The target is the conjugal transfer protein TraK from Pseudomonas.

Target sequence: MKTLSLRIAERVIKNEDPRSALAHRAVVVIHKKEIQEAIQRGYSLLSIWTTLREEGMVNFGYQAFSRHTRAIVKPLLDDTELNNKRCSSEHK

Starting antibody Fv, each chain numbered sequentially: VH: QVQLVQSGAEVKKPGASVKVSCKASGYTFTGFDMHWVRQAPGQGLEWMGRILTDDGSTKYAPRLQDRVTMTRDTSTSTVYMELSSLRSEDTAVYYCARQDFRGLDYWGQGTTVTVSS VL: DVVMTQSPLSLPVTLGQPASISCKSSQSLLKLSGYTYLNWFQQRPGQSPRRLIYWISNRDSGVPDRFSGSGSGTDFTLKISRVEAEDVGVYYCMQNPGQRLTFGQGTRLEIK

Here is the predicted structure of the unmutated complex.
């Protein structure tokens, strides 16, 4: 059974204007696992967007992609940034 | 509603070039990528390439990349496909097709290009 | 390159009977997301292709419920539960995502 967020994303895609922020967010939700895996491997959001854009998986601009991706995977990005900061000695 | 209207049929001699247009209406042009697909008489569909309508970036099928150029004009909501050094095997119907995030959702009516000596 | 292979290439069917079209990919189309970008198109005689199915099994808007798609990995199927006269045409599978779009060879459905 798909998660509630995936079921919502699929409903949004069927019913909303593809140019809307809701539809853009739904596309990012659908690809969330692949985006998270690439982030964990150290790829930038620009590289991820460029690849998905070239493959036809995302058909909107980088700024919208980045905004929705940060909102959806932000806890992982923040946790990664926090862990990196702890590993790097803090300096003034 | 969404419409993709292509330019009219063309008859060309080998070695010439052809430029086919595809005018989009009924949606925000820069929100969807455009693909070109051709179909030789009695044959299947062949992907030629695509253009990202927001910045004009292109990707072409390797078999065609030396002869095909795709452009767009955002002020007229029109994409163009130009094929140079035409051969008889380029005789086909040429389609533009809009990409949404699920696949090719709307197709133009097709443009017949005939290459004959 | 992902090669898409359809069978049969010609499919004569009696009106009202079911039809089934197979599409096989040369490599798995399974994605980490769980979505597989496998489309089915119908091309009626003299017309442009029309999308019927996206993501293996989702019917596009306005597609009758007698059309259904199924499959996973490398094996995909389009079924028509009861063929009607308006279903005559050529059916194509297509993969999208990948290095480039690729189509099956097409299956011509005819009424016998």
């Amino acid at each position: 059974m798909k998660t509630l967020s995936l079921r919502i994303a699929e409903r949004v895609i069927k019913n909303e204007d593809p140019r809307s922020a809701l539809a853009h967010r739904a596309v990012v939700v659908i690809h969330k696992k692949e985006i998270q895996e690439a982030i964990q491997r150290g790829y930038s959001l620009l590289s991820i967007w460029t690849t998905l854009r070239e493959e036809g998986m995302v058909n909107f601009g980088y700024q919208a992609f980045s905004r929705h991706t940060r909102a959806i995977v932000k806890p992982l990005l923040d946790d990664t940034e926090l862990n990196n900061k702890r590993c790097s000695s803090e300096h003034k | 509603q969404v419409q993709l209207v292509q330019s009219g049929a063309e008859v060309k001699k080998p070695g010439a070039s052809v430029k086919v247009s595809c005018k989009a209406s009924g949606y925000t042009f820069t929100g969807f990528d455009m693909h070109w697909v051709r179909q030789a008489p009695g044959q299947g569909l062949e992907w030629m390439g695509r253009i990202l309508t927001d910045d004009g970036s292109t990707k072409y099928a390797p078999r065609l990349q030396d002869r095909v150029t795709m452009t767009r004009d955002t002020s007229t909501s029109t994409v163009y496909m130009e094929l140079s050094s035409l051969r008889s095997e380029d005789t086909a119907v040429y389609y533009c097709a809009r990409q949404d995030f699920r696949g090719l959702d709307y197709w133009g009516q097709g443009t017949t290009v005939t290459v004959s000596s | 390159d992902v090669v898409m292979t359809q069978s049969p290439l010609s499919l004569p069917v009696t009106l009202g009977q079911p039809a089934s079209i197979s599409c096989k990919s040369s490599q798995s189309l399974l994605k980490l997301s769980g979505y597989t970008y496998l489309n089915w198109f119908q091309q009626r005689p003299g017309q442009s292709p029309r999308r019927l199915i996206y993501w293996i099994s989702n019917r596009d808007s306005g597609v009758p419920d007698r059309f259904s798609g199924s499959g996973s990995g490398t094996d995909f199927t389009l079924k028509i539960s009861r063929v009607e006269a308006e279903d005559v045409g050529v059916y194509y599978c297509m993969q999208n995502p990948g290095q480039r779009l690729t189509f099956g060879q097409g299956t011509r459905l005819e009424i016998k």

All structures and binding effects here are computed, and none has been tested experimentally.

## Variant 1

Problem: Would tryptophan in place of heavy-chain Arg50 improve on the starting design, our first template?

Solution: No, a large setback is predicted. Arg50 only grazes target Glu54, yet the variant has no reliable modelled pose. That slight contact does not explain the loss.

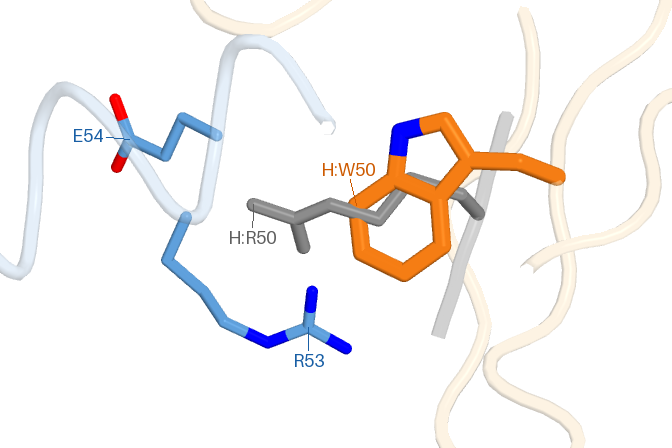
Tryptophan (orange) in place of heavy-chain Arg50 (gray), with target Arg53 and Glu54 (blue). Each close-up shows one of several predicted models, with close polar atoms joined by dashes; a bond that most other predictions lack is treated as absent in the text.

## Variant 2

Problem: With leucine in place of heavy-chain Gly31 and glutamate in place of heavy-chain Asp33, how does binding compare with the template's?

Solution: It is predicted to be far worse. Gly31 brushes target Asn59, while Asp33 forms a salt bridge with target Arg53. The variant cannot be placed confidently. Longer glutamate may misalign that bridge, but either replacement could be responsible.

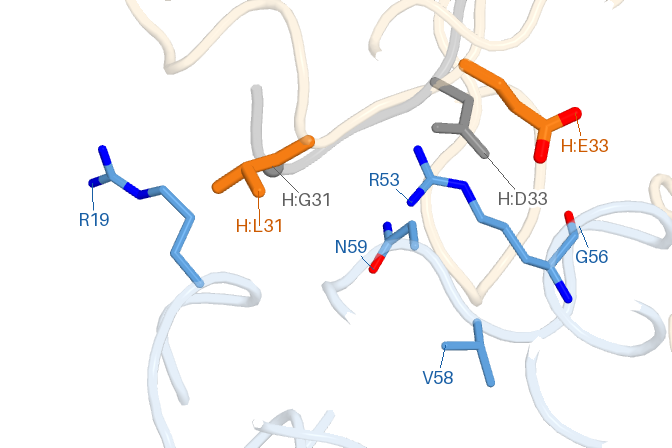
Leucine and glutamate in place of heavy-chain Gly31 and Asp33, with target Arg19, Arg53 and Asn59.

## Variant 3

Problem: Can we order aspartate in place of heavy-chain Gly31 and tyrosine in place of light-chain Ser33 without losing binding?

Solution: No, binding is expected to drop. Gly31 lies near target Asn59, and Ser33 skims target Ile30, His31 and Glu34. Added charge or bulk may fit poorly, but no dependable pose shows which.

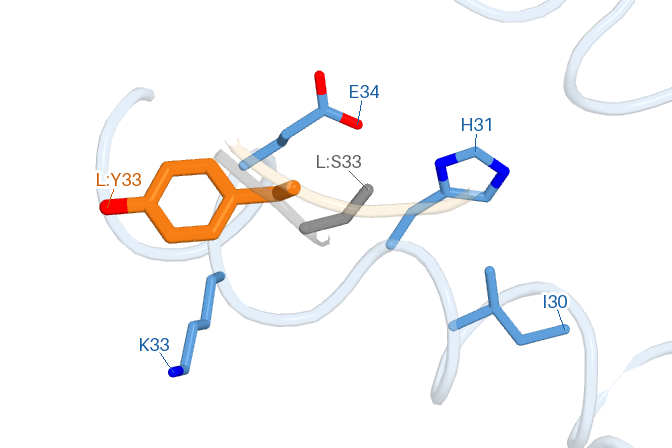
Tyrosine in place of light-chain Ser33, with target Ile30, His31 and Glu34.

## Variant 4

Problem: Would phenylalanine in place of light-chain Trp55 disrupt binding?

Solution: Yes, predicted binding weakens. Trp55 rests against target Ile30. The new contacts are uncertain, but a smaller ring may cover this nonpolar surface less well.

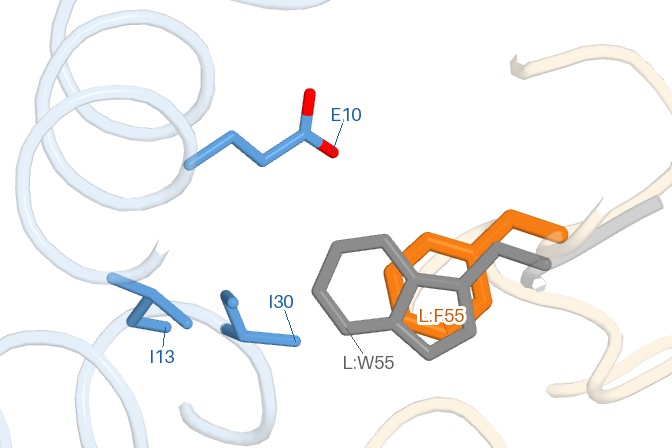
Phenylalanine in place of light-chain Trp55, with target Glu10, Ile13 and Ile30.

## Variant 5

Problem: Is glutamate in place of heavy-chain Thr28, with lysine in place of light-chain Tyr35, an improvement?

Solution: No, a large regression is predicted. Thr28 lies against target Arg19, while Tyr35 hydrogen-bonds to target Glu10 and contacts Ile30. Both new charges look complementary, yet no convincing pose emerges. Charge pairing perhaps cannot replace the original packing.

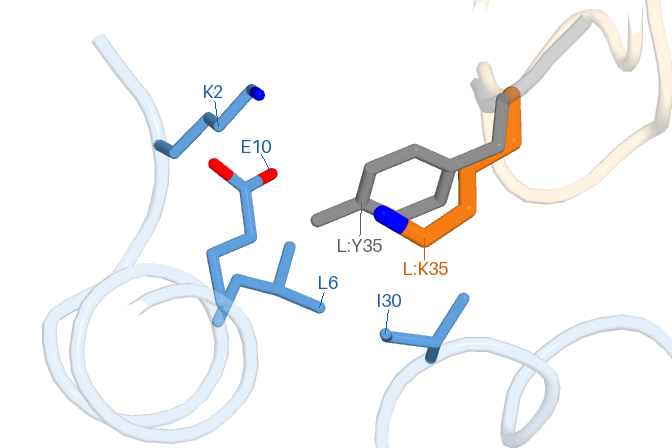
Lysine in place of light-chain Tyr35, overlaid on the template's pose, with target Glu10 and Ile30.

## Variant 6

Problem: Would switching to leucine in place of light-chain Tyr35 improve our binder?

Solution: No, the predicted change is lateral. Leucine still meets target Ile30 but gives up Glu10, and light-chain Leu32 loses target Lys33. Nonpolar packing may matter more here than the hydrogen bond. The template stays.

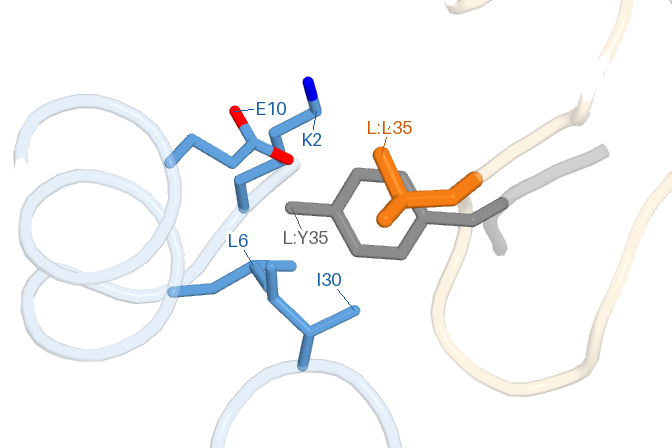
Leucine in place of light-chain Tyr35, with target Glu10 and Ile30.

## Variant 7

Problem: With valine in place of heavy-chain Gly31, how does the binder compare?

Solution: It is predicted to bind better and becomes the template. Glycine hardly reaches target Asn59, whereas valine nestles against target Pro18 and Arg19, probably burying more surface with its compact, nonpolar side chain. Light-chain Tyr35 also gains target Leu6, while light-chain Pro97 loosens from target Met57.

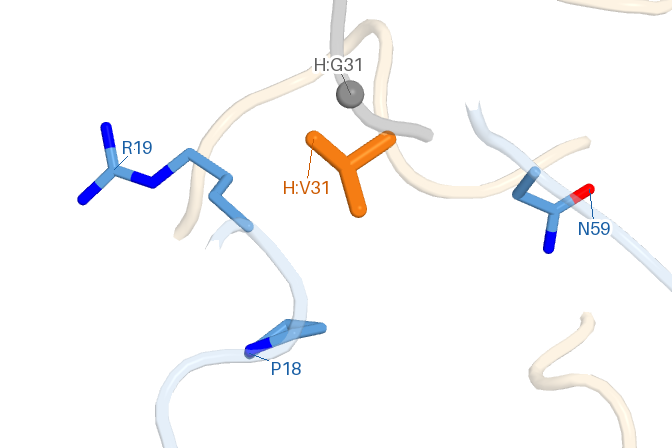
Valine in place of heavy-chain Gly31, with target Pro18, Arg19 and Asn59.

## Variant 8

Problem: Can we order leucine in place of light-chain Pro97 without worrying about binding?

Solution: Yes, binding is expected to improve, making this the template. Proline grazes target Met57, and leucine only grazes Met57 and Glu55. The benefit may be indirect: light-chain Lys31 gains a salt bridge with target Glu55, and heavy-chain Phe101 reaches target His31.

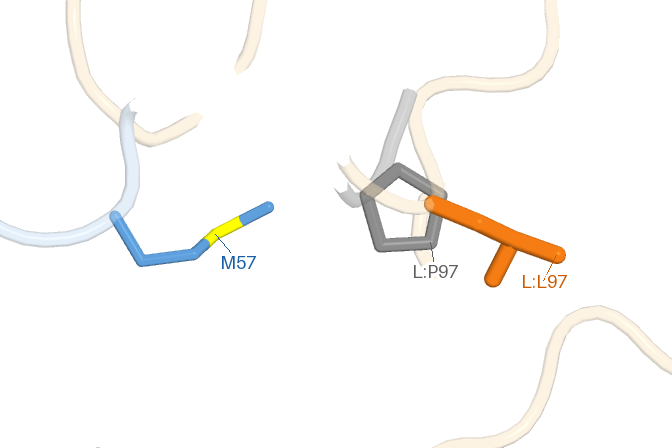
Leucine in place of light-chain Pro97, with target Met57.

## Variant 9

Problem: Would isoleucine in place of heavy-chain Thr53 disrupt binding?

Solution: No, modelled binding looks undisturbed. Both residues make only glancing contact with target Arg53, so losing the hydroxyl probably matters little. The template keeps threonine.

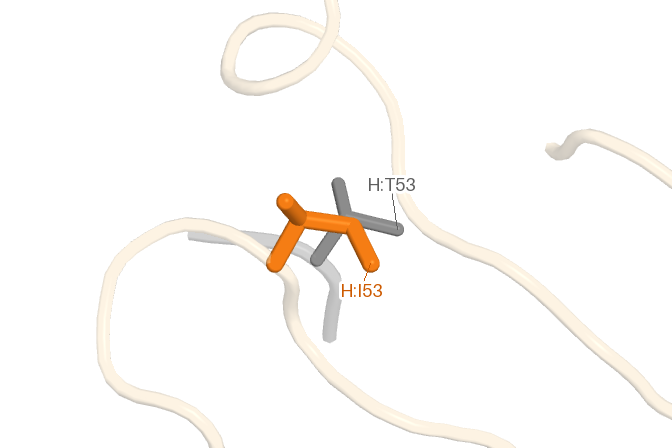
Isoleucine in place of heavy-chain Thr53, with no target residue close enough to draw.

## Variant 10

Problem: Does glycine in place of heavy-chain Val31 represent an improvement?

Solution: No, a regression is predicted. Packing against target Pro18 and Arg19 gives way to a faint touch on Asn59, supporting the inference that valine's side chain helps. Valine stays.

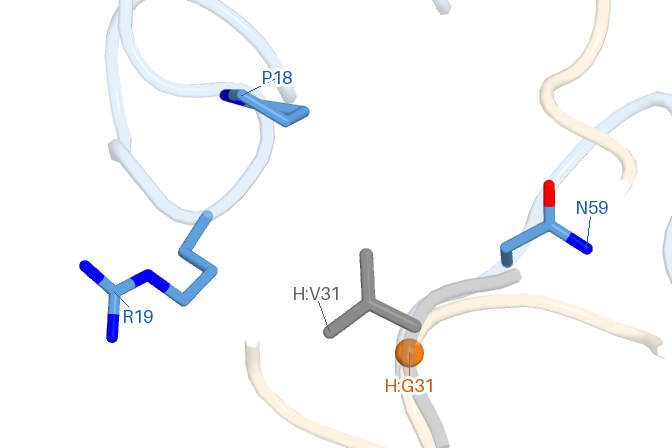
Glycine in place of heavy-chain Val31, with target Pro18, Arg19 and Asn59.

## Variant 11

Problem: Would tyrosine in place of heavy-chain Asp54 and threonine in place of light-chain Leu32 improve on the template?

Solution: No, the computed setback is large. Tyrosine forfeits the salt bridge with target Arg53. Leucine spans target Lys33, Glu34 and Glu37, but smaller threonine keeps only Glu34. Heavy-chain Val31 also shifts from target Pro18 and Arg19 to Asn59. New contacts elsewhere apparently fail to compensate, and the replacements' effects cannot be separated.

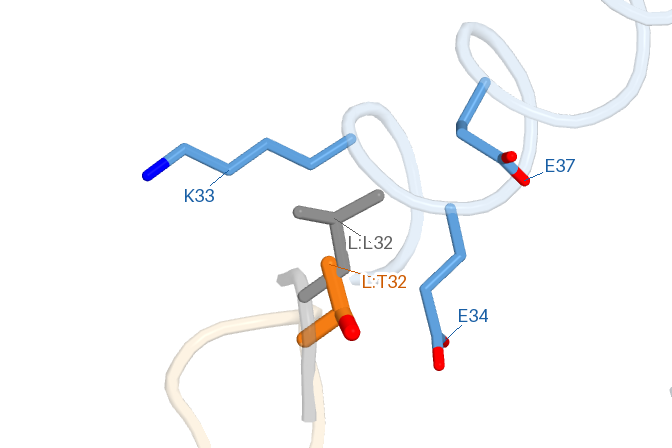
Threonine in place of light-chain Leu32, with target Lys33, Glu34 and Glu37.

## Variant 12

Problem: With leucine in place of heavy-chain Phe101 and aspartate in place of light-chain Asn58, how does binding compare?

Solution: Predicted binding is better, and both replacements join the template. Phenylalanine contacts target Ile13, Val27, Ile30, His31 and Met57; leucine instead settles against Val58 and Asn59. Asn58 skims target Glu10, whereas aspartate forms a salt bridge with target Lys14 despite Glu10's nearby negative charge. Light-chain Lys31 loses its bridge to target Glu55. Either replacement, or both, could supply the gain.

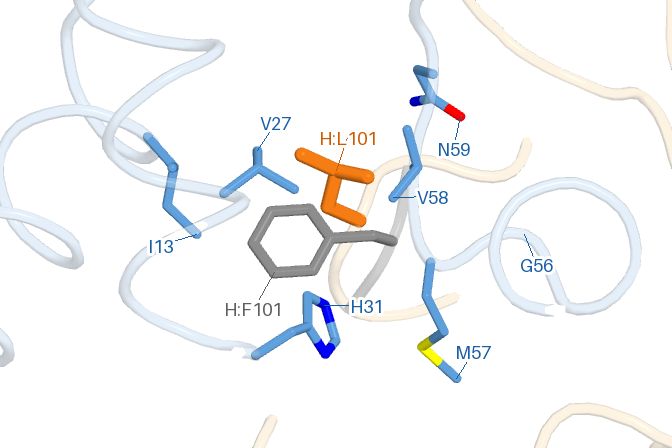
Leucine in place of heavy-chain Phe101, with target Ile13, Val27, Val58 and Asn59.

## Variant 13

Problem: Can we order leucine in place of heavy-chain Asp33 without risking binding?

Solution: No, binding is expected to fall sharply. Leucine touches target Gly56 but cannot pair with Arg53. Heavy-chain Asp55 picks up a bridge to that arginine, apparently an inadequate substitute, suggesting that the charge's position matters.

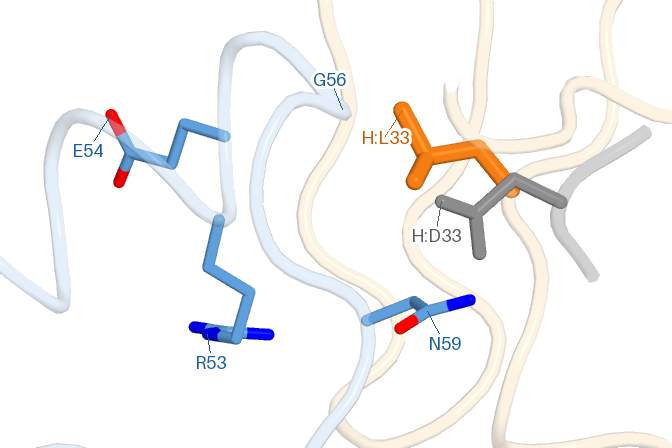
Leucine in place of heavy-chain Asp33, with target Arg53 and Gly56.

## Variant 14

Problem: Would glutamate in place of heavy-chain Arg50 and asparagine in place of light-chain Lys31 disrupt binding?

Solution: Yes, severe disruption is predicted. In this template, Arg50 hydrogen-bonds to the backbone of target Glu54, and Lys31 lightly touches target Glu34, Glu55 and Met57. No trustworthy pose emerges, but removing two positive charges beside acidic residues is plausibly costly.

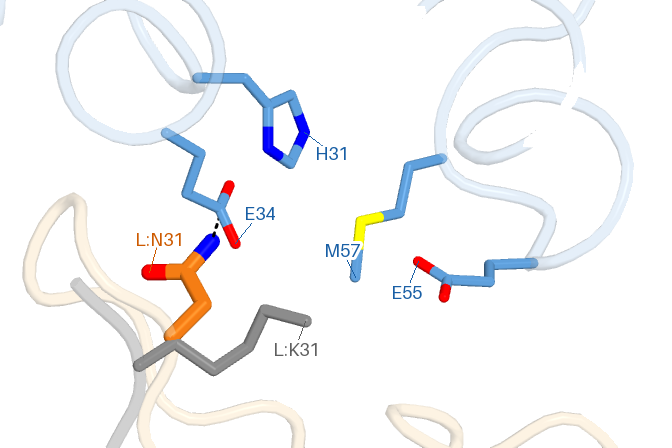
Asparagine in place of light-chain Lys31, with target Glu34, Glu55 and Met57.

## Variant 15

Problem: Is glutamine in place of heavy-chain Lys59 an improvement?

Solution: No, predicted binding is far worse. Lysine just reaches target Glu54, while glutamine makes no consistent contact. Longer-range attraction may be lost, though the contacts do not explain so large a drop.

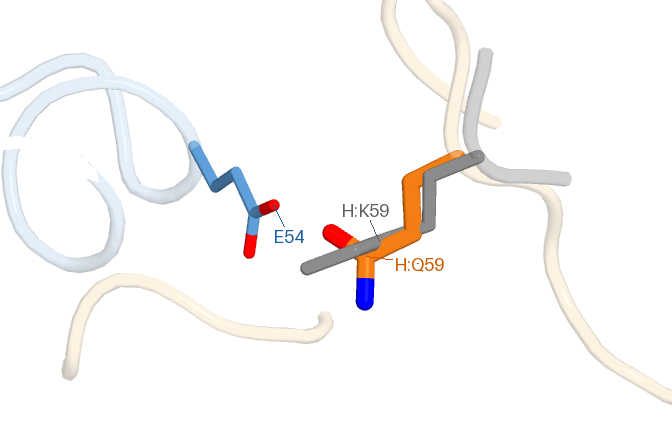
Glutamine in place of heavy-chain Lys59, with target Glu54.

## Variant 16

Problem: Would tyrosine in place of heavy-chain Leu52 and leucine in place of light-chain Tyr35 improve our binder?

Solution: No, a major setback is predicted, with no reliable pose. Leu52 lies against target Arg53, and Tyr35 covers target Lys2, Leu6 and Ile30 while hydrogen-bonding to Glu10. The light-chain replacement alone is neutral in variant 6, hinting that tyrosine crowds Arg53, but that comparison uses an earlier template.

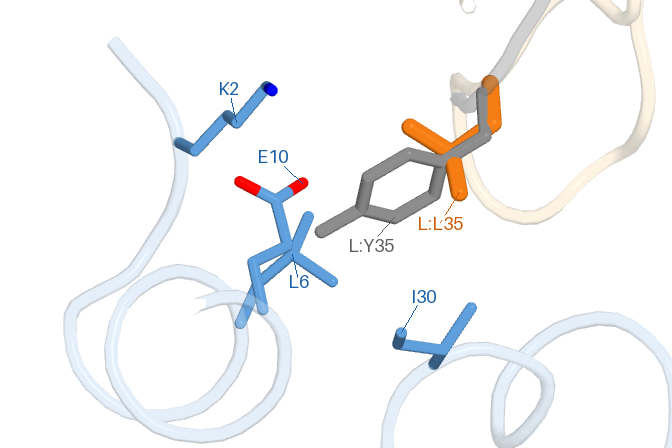
Leucine in place of light-chain Tyr35, with target Lys2, Leu6, Glu10 and Ile30.

## What the predictions favor

Variant 12 ranks best, with predicted binding far better than the start's and a confidently modelled interface. It carries forward heavy-chain Val31 and Leu101 and light-chain Leu97 and Asp58.

Final sequence: VH: QVQLVQSGAEVKKPGASVKVSCKASGYTFTVFDMHWVRQAPGQGLEWMGRILTDDGSTKYAPRLQDRVTMTRDTSTSTVYMELSSLRSEDTAVYYCARQDLRGLDYWGQGTTVTVSS VL: DVVMTQSPLSLPVTLGQPASISCKSSQSLLKLSGYTYLNWFQQRPGQSPRRLIYWISDRDSGVPDRFSGSGSGTDFTLKISRVEAEDVGVYYCMQNLGQRLTFGQGTRLEIK

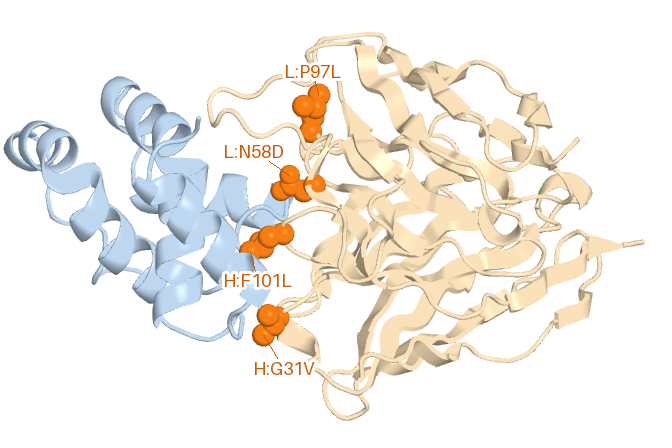
The final complex, with the target pale blue, the binder pale orange and the replaced side chains as orange spheres.

On the heavy chain, the predictions favor acidic Asp33 and Asp54 with nonpolar Leu52 around target Arg53, and basic Arg50 and Lys59 near target Glu54. Compact Val31 joins Thr28 and Phe32 over the target's Pro18 and Arg19 loop.

On the light chain, they favor large Trp55 and a hydrophobic residue at position 35 against the target's helices, Leu32 along target Lys33, Glu34 and Glu37, and Tyr37 and Leu97 near target Met57. Light-chain Asp58, facing target Lys14, and heavy-chain Leu101, against target Val58 and Asn59, are supported only as a pair.

The predictions argue against removing the charges around target Arg53 and Glu54, shrinking heavy-chain Val31 or light-chain Trp55, or assuming that a residue with little contact is free to change.